# Side-chain swaps in a minibinder against Csm2

The target is Csm2, a CRISPR system Cms protein from Cyanobacterium aponinum. The site is a helical surface where a nonpolar patch lies beside a group of basic side chains.

Target sequence: MDKPRLNQPPNRGNITQKTQNSNKNNNSQNKSEGQKQTNMTSTQTILNSLKNTETFKEYPIRDLVKHSEEFGRYLKNQRLETNQIRKFLDAINRLKVKLTQAGENEDKAQLFRLVEPEIVLLKPKLAYAAARVDAAKPLSEVMAQVIDKVQSLDDFERLVQFIESIIAYHKAAGGK

Starting minibinder, 80 residues: SLRAAVRRFVARYRPELHRFLRKAGFTDGEIAGLSDENLENLIEFIAEDFIEFNPSDELSLDEQLEDFLDRLMARANSDD

In the starting design, binder F26, L34 and L42 cover the patch formed by target V120, L121 and P124. Binder helix 3 also hydrogen-bonds to target E118 and meets K87, K125, Y128 and R132.

All structures and binding outcomes here come from computation, not measurement. Each mutant is built from and compared with the parent, meaning the best design up to that point.

## F26->V

Binder F26 sits in a loop and rests against target V120, L121 and P124. Benchmarked against the parent, the F26->V mutant ranks far higher for predicted binding, and it becomes the new parent.

Valine keeps V120 and P124 but releases L121, and the binder shifts. Binder A24 now meets target P124, binder E30 meets V120, and the backbone of binder G25 hydrogen-bonds to K123. Binder N41 loses its hydrogen bond to target E118, and binder D49 its salt bridge to K87. The smaller side chain probably lets the loop settle closer to the patch.

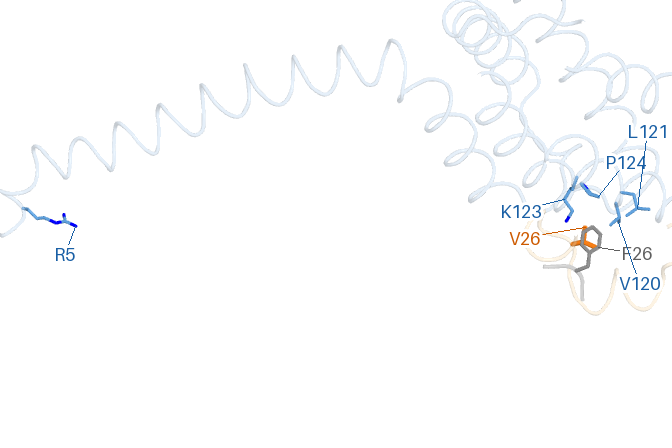
F26->V near target V120, L121, K123 and P124, with the old side chain in gray, the new one in orange and target residues in blue. Only one of the repeated predictions is pictured each time, with dashes for its possible hydrogen bonds; the text counts only contacts that most of the models share.

## F20->Y

Binder F20, in helix 1, lies against target P124. With F20->Y on the binder, predicted binding is roughly flat, and the parent stays.

Tyrosine retains that contact and adds hydrogen bonds to the target backbone at P124 and Y128. These may only repay the cost of taking its hydroxyl out of water.

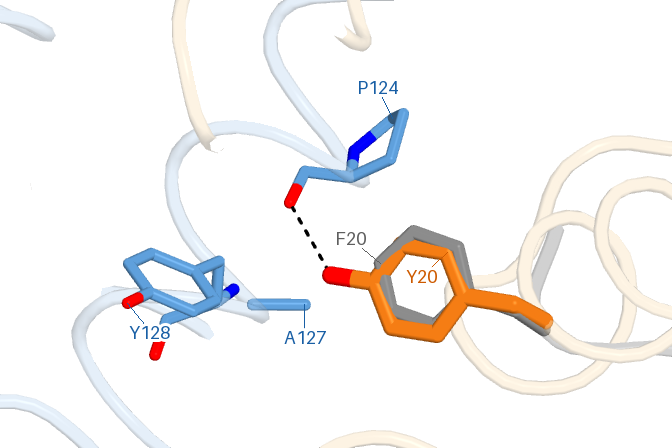
F20->Y beside target P124, A127 and Y128.

## E30->V

Binder E30, in helix 2, touches target V120 and forms a salt bridge with K123, while lying near the like charge of D148. If we introduce E30->V, we see looser predicted binding, so the glutamate is kept.

Valine still touches V120 but cannot pair with K123. In this parent, losing the salt bridge seems to outweigh any relief from repulsion by D148.

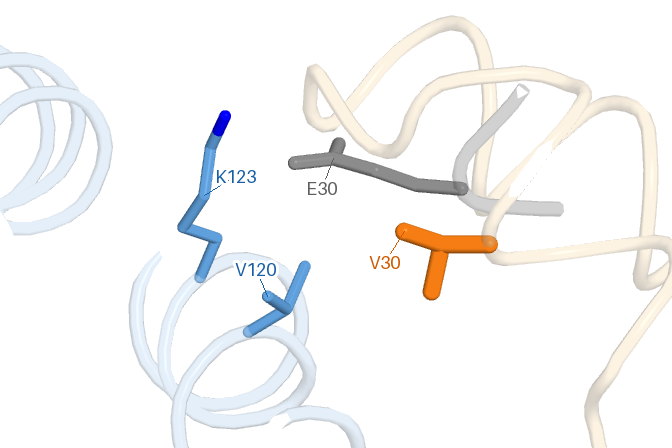
E30->V with target V120 and K123.

## I46->V

Binder I46, in helix 3, leans on target Y128. Predicted binding to the target under I46->V is essentially preserved, and the parent is unchanged.

Valine still reaches Y128, so the extra methyl group of isoleucine appears dispensable. Binder D49 meanwhile trades its salt bridge with target R132 for one with K87.

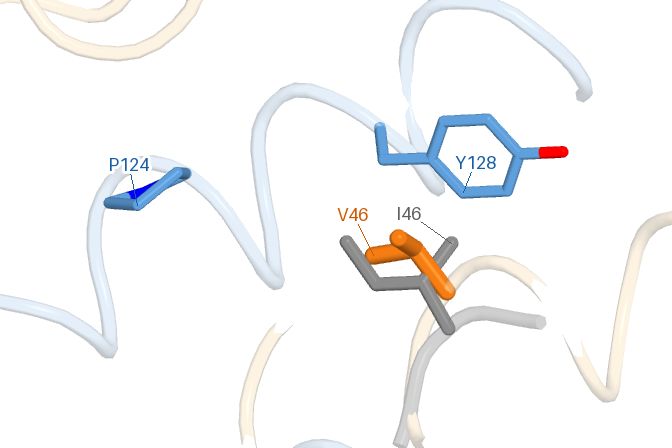
I46->V next to target P124 and Y128.

## F50->W

Binder F50, in helix 3, only grazes target Y128. Compared with the parent, the F50->W mutant ranks about equally for predicted binding and is not carried forward.

The larger ring makes fuller contact with Y128. The contacts do not explain why this brings no gain.

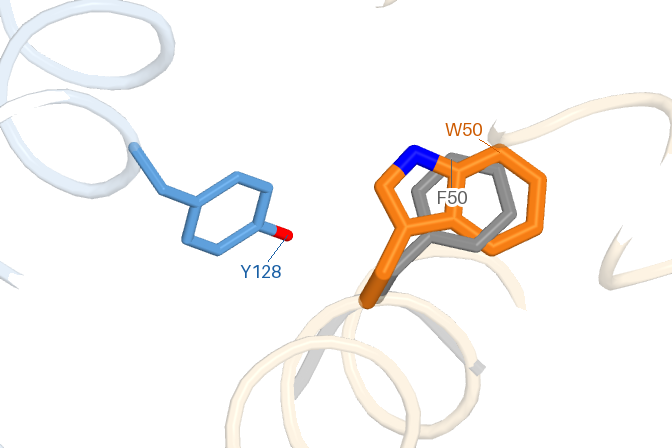
F50->W at target Y128, with the old binder laid onto the new pose.

## F45->D and F53->H

Both positions are in binder helix 3. F45 lies against target K87 and K125, whereas F53 has no lasting target contact. With F45->D and F53->H on the binder, predicted binding is up by a large margin, and this mutant becomes the parent.

D45 forms salt bridges with target R94 and K125, and H53 rests on R132. Binder I46 gains contact with K125, while binder D49 and the backbone of F50 hydrogen-bond to target Y128. A carboxylate plausibly suits these basic surroundings better than a phenyl ring, but neither swap is tested alone, so the gain belongs to the pair.

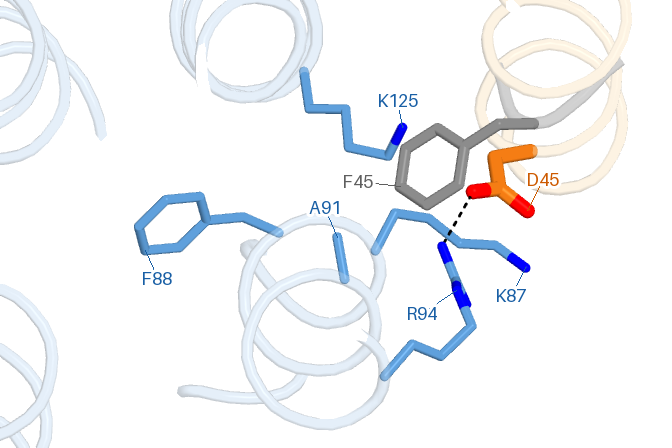
F45->D among target K87, F88, A91, R94 and K125.

## D49->M

Binder D49, in helix 3, touches target K87 and Y128, hydrogen-bonds to Y128 and forms a salt bridge with R132. Introducing D49->M gives about steady predicted binding, and the parent keeps its aspartate.

Methionine holds only the K87 contact. Binder H53 gains a hydrogen bond to target R132 and binder L72 meets Y128, while D45 loses its packing against K125 and F50 its backbone hydrogen bond. The gains may offset the losses.

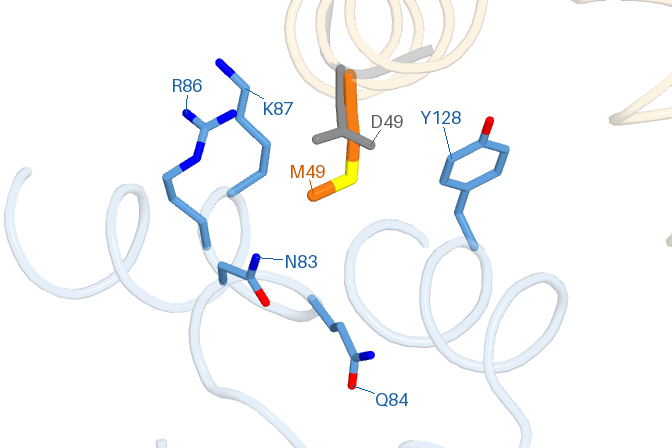
D49->M near target R86, K87 and Y128, with the old binder superimposed on the new pose.

## R75->I

Binder R75, in helix 4, makes no consistent contact with the target. Predicted binding under R75->I is improved, and the swap is carried forward into the parent.

Isoleucine sits against target Y128 and A131. Y128 in turn loses its hydrogen bonds with binder D49 and F50 and its contact with binder F68. A branched nonpolar side chain likely covers the tyrosine ring and the alanine well, and removing a positive charge near a basic surface may also help.

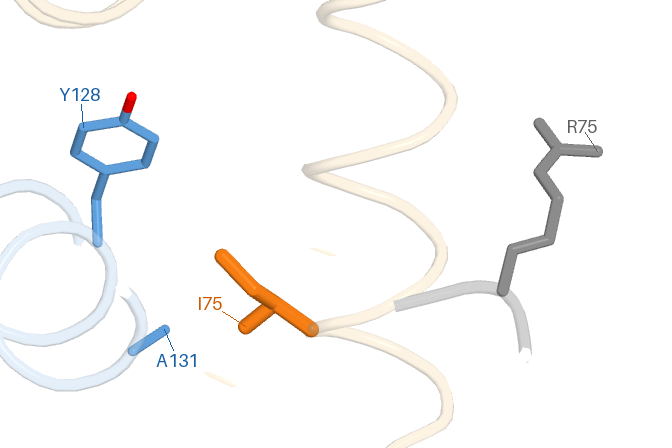
R75->I beside target Y128 and A131, with the old binder overlaid on the new pose.

## E52->F

Binder E52, in helix 3, forms a salt bridge with target R86. Benchmarked against the parent, the E52->F mutant ranks about the same for predicted binding and is set aside.

Phenylalanine loses the bridge and finds no stable partner. The ion pair probably contributes little, as is common when water competes for both charges.

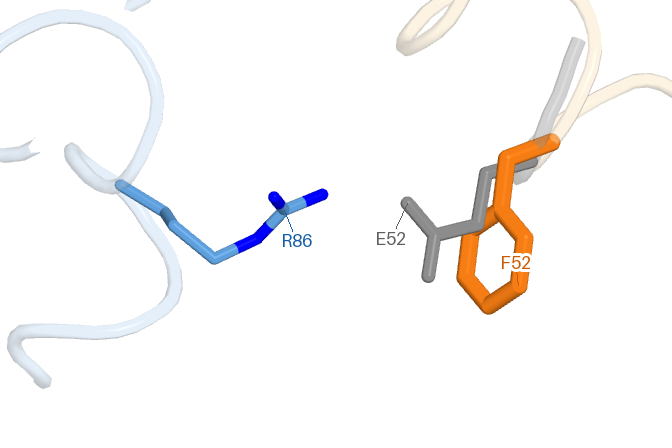
E52->F with target R86.

## G29->A and N38->Q

Binder G29, in helix 2, has no persistent target contact, and N38, in helix 3, just brushes target P117 and L121. With G29->A and N38->Q on the binder, modelled binding is about flat, so neither swap is kept.

A29 also stays clear of the target, while the longer Q38 rests on P117. Both positions seem peripheral to the interface.

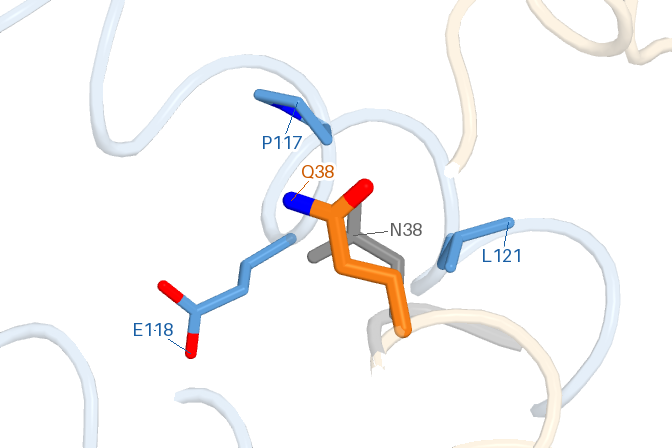
N38->Q near target P117, E118 and L121.

## I46->L and A74->R

Binder I46 touches target K125 and Y128 in this parent, while A74, in helix 4, does not engage the target. If we introduce I46->L and A74->R, predicted binding holds roughly steady, and the parent stands.

Leucine keeps both partners, R74 finds none, and binder F68 and L72 come against target Y128. The result is consistent with a conservative exchange at the interface and a tolerated charge outside it.

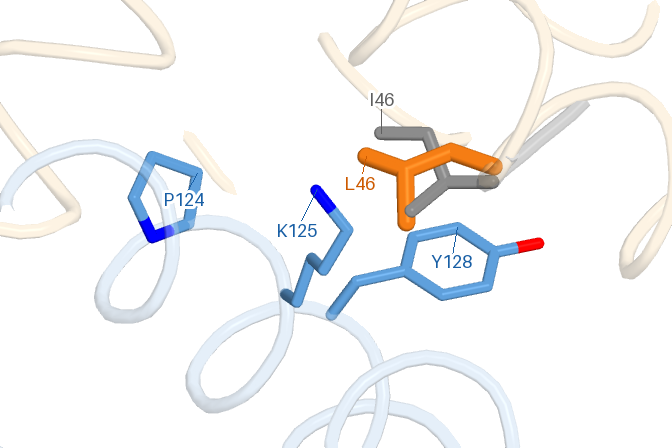
I46->L, from the double mutant, with target P124, K125 and Y128.

## E52->R

This swap reverses the charge of binder E52, the salt-bridge partner of target R86. Computed binding under E52->R is largely preserved, and the parent retains E52.

The arginine now places a positive charge near R86 without an evident penalty. Together with E52->F, this suggests that the position matters little, perhaps because long side chains can turn toward solvent.

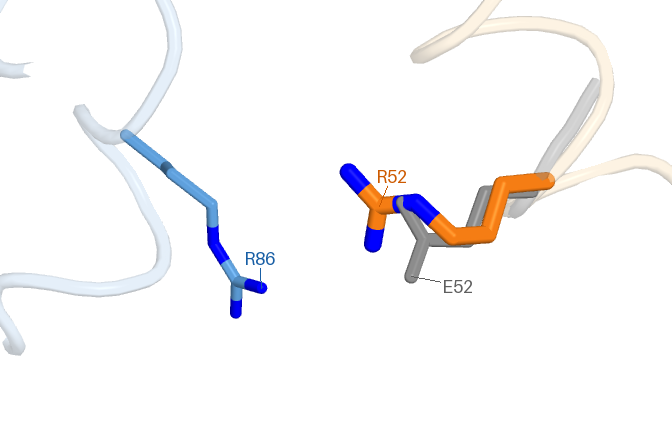
E52->R beside target R86.

## V26->L and L42->D

Binder V26 contacts target V120 and P124 from its loop, and L42, in helix 3, contacts target L121, P124 and K125. Set against the parent, the mutant with V26->L and L42->D ranks about equally for predicted binding and is not adopted.

L26 keeps the contacts of valine. D42 still touches L121, leaves P124 and forms a salt bridge with K125. Binder I46 takes up P124 and binder L72 meets Y128, while D45 loses its packing against target K87. The new ion pair may compensate for lost nonpolar contact, though the effects of the swaps cannot be separated.

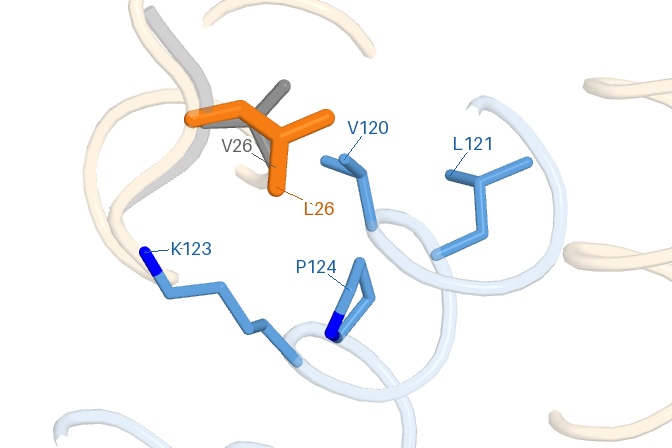
V26->L near target V120, L121, K123 and P124.

## L72->E

Binder L72, in helix 4, makes only glancing contact with target Y128. With L72->E on the binder, predicted binding is down relative to the parent, and leucine stays.

Glutamate and binder F68 both rest on Y128, and binder D49 gains a salt bridge with target R86. However, binder D45, I46 and H53 lose their packing against target K87, K125 and R132, respectively. A carboxylate beside the aromatic ring is probably costly to desolvate and may disturb the seating of helix 3.

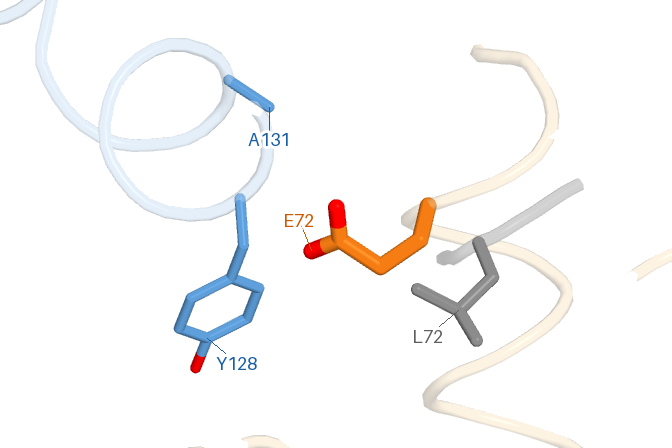
L72->E with target Y128 and A131.

## L34->S and I46->V

Binder L34, in a loop, lies on target L121, and binder I46 on K125 and Y128. Introducing L34->S and I46->V leaves predicted binding about steady, so the parent is retained.

Serine only skims target P117 and L121, and valine keeps Y128 but not K125. Binder L21 comes onto L121 and binder L72 onto Y128, which suggests that neighbouring leucines fill in for the smaller side chains.

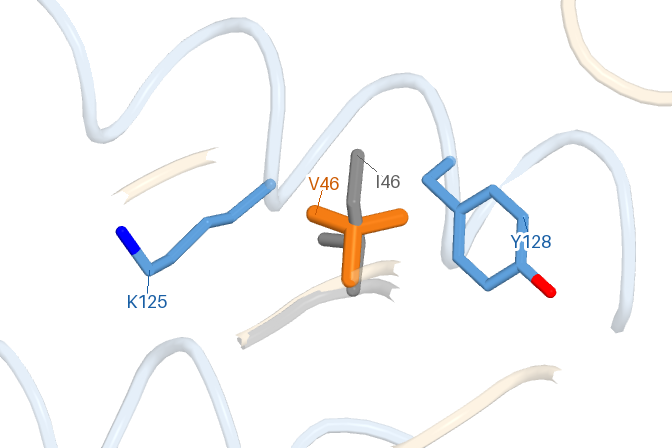
I46->V, from the double mutant, beside target K125 and Y128.

## E30->S

In the current parent, binder E30 touches target V120 but no longer pairs with K123. Predicted binding under E30->S is essentially preserved, and the swap is not taken up.

Serine is scarcely in contact with V120. The contrast with E30->V may arise because there is now no salt bridge to lose, or because a polar residue suits this position better than valine.

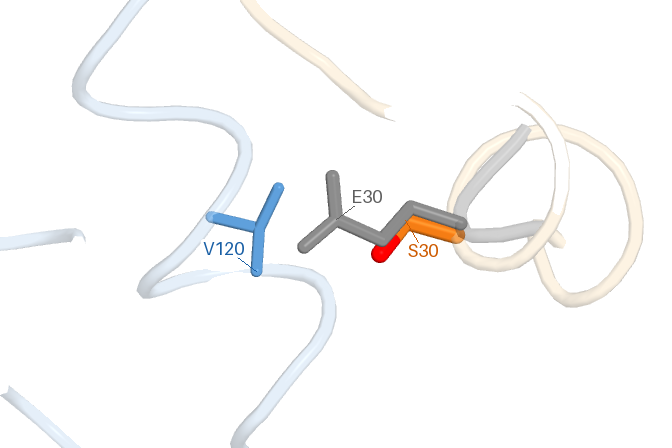
E30->S next to target V120.

## V26->E and E30->R

Binder V26 rests on target V120 and P124, and binder E30 on V120. Benchmarked against the parent, the mutant with V26->E and E30->R ranks lower for predicted binding and is dropped.

E26 makes no sustained contact. R30 touches target E116 and V120, forms a salt bridge with E116 and hydrogen-bonds to the backbone of I147 and V150. Binder D28 pairs with target K123 but approaches the like charge of D148, binder I31 meets V120, and binder D45 loses its packing against K87 and K125. Losing the nonpolar contact at position 26 plausibly outweighs the new polar bonds, although either swap could be responsible.

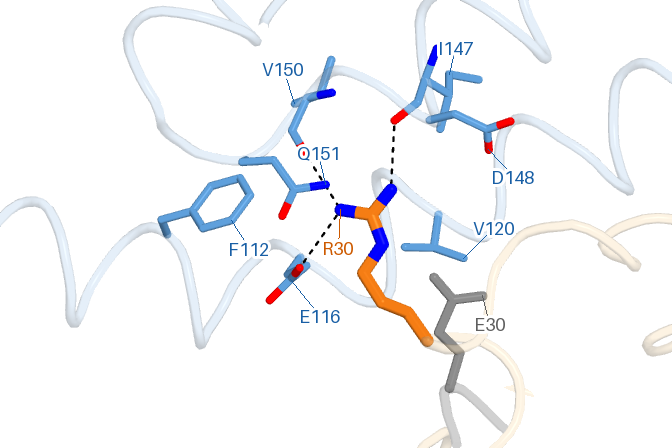
E30->R among target E116, V120, I147, D148 and V150.

## I46->L

Binder I46, which lies against target K125 and Y128, is here changed to leucine alone. With I46->L on the binder, predicted binding is about flat, and the parent remains.

Leucine keeps both contacts, and binder F68 and L72 again meet Y128. The position appears to accept aliphatic side chains of differing shape.

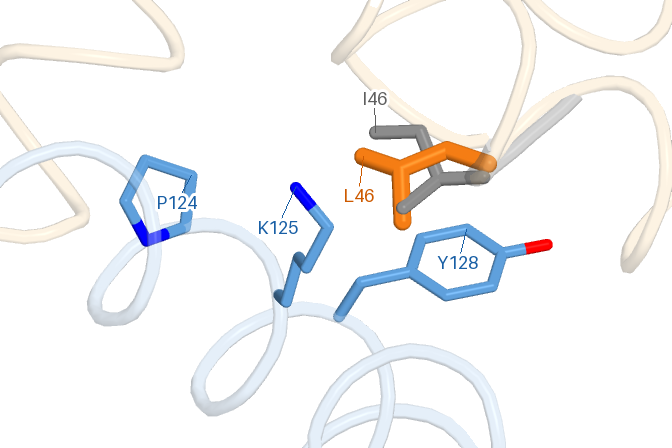
I46->L with target P124, K125 and Y128.

## The best design and what the target favors

The best design carries F26->V, F45->D, F53->H and R75->I. It ranks far above the start for predicted binding, and its interface is modelled with confidence.

Final sequence: SLRAAVRRFVARYRPELHRFLRKAGVTDGEIAGLSDENLENLIEDIAEDFIEHNPSDELSLDEQLEDFLDRLMAIANSDD

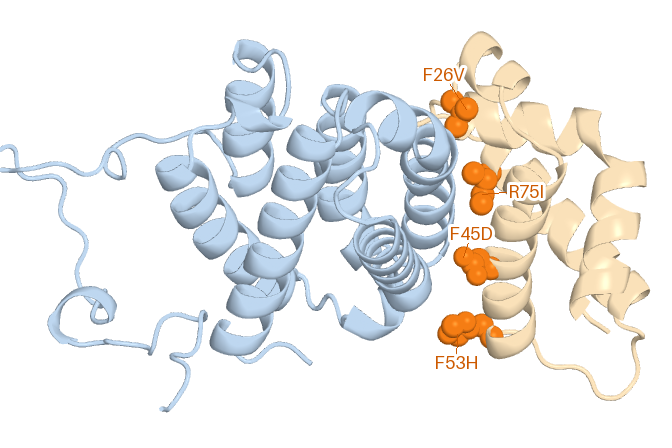
The whole final complex, with the target in pale blue, the binder in pale orange and the side chains that differ from the start as orange spheres.

On the patch formed by target V120, L121 and P124, the predictions favor a modest aliphatic residue at binder position 26. Valine ranks far above phenylalanine, and leucine is tolerated in a double mutant. Binder F20, L21, A24, E30, L34 and L42 complete the cover, while the G25 backbone hydrogen-bonds to target K123.

Facing the basic residues, the predictions favor binder D45 together with H53. The aspartate pairs with target R94 and K125, and the histidine rests on R132. Binder E48, D49 and E52 form further salt bridges with target K87, R132 and R86, respectively, but D49 and E52 can each be replaced with little predicted effect.

Around target Y128 and A131, the predictions favor nonpolar side chains: isoleucine at binder position 75, leucine at 72, and isoleucine, leucine or valine at 46.

The choices they disfavor on the binder are phenylalanine at 26, the phenylalanine pair at 45 and 53, glutamate at 72, valine at 30 where it displaces a salt bridge, and E26 combined with R30. Added contacts alone, as at positions 20, 38 and 50, do not ensure better predicted binding.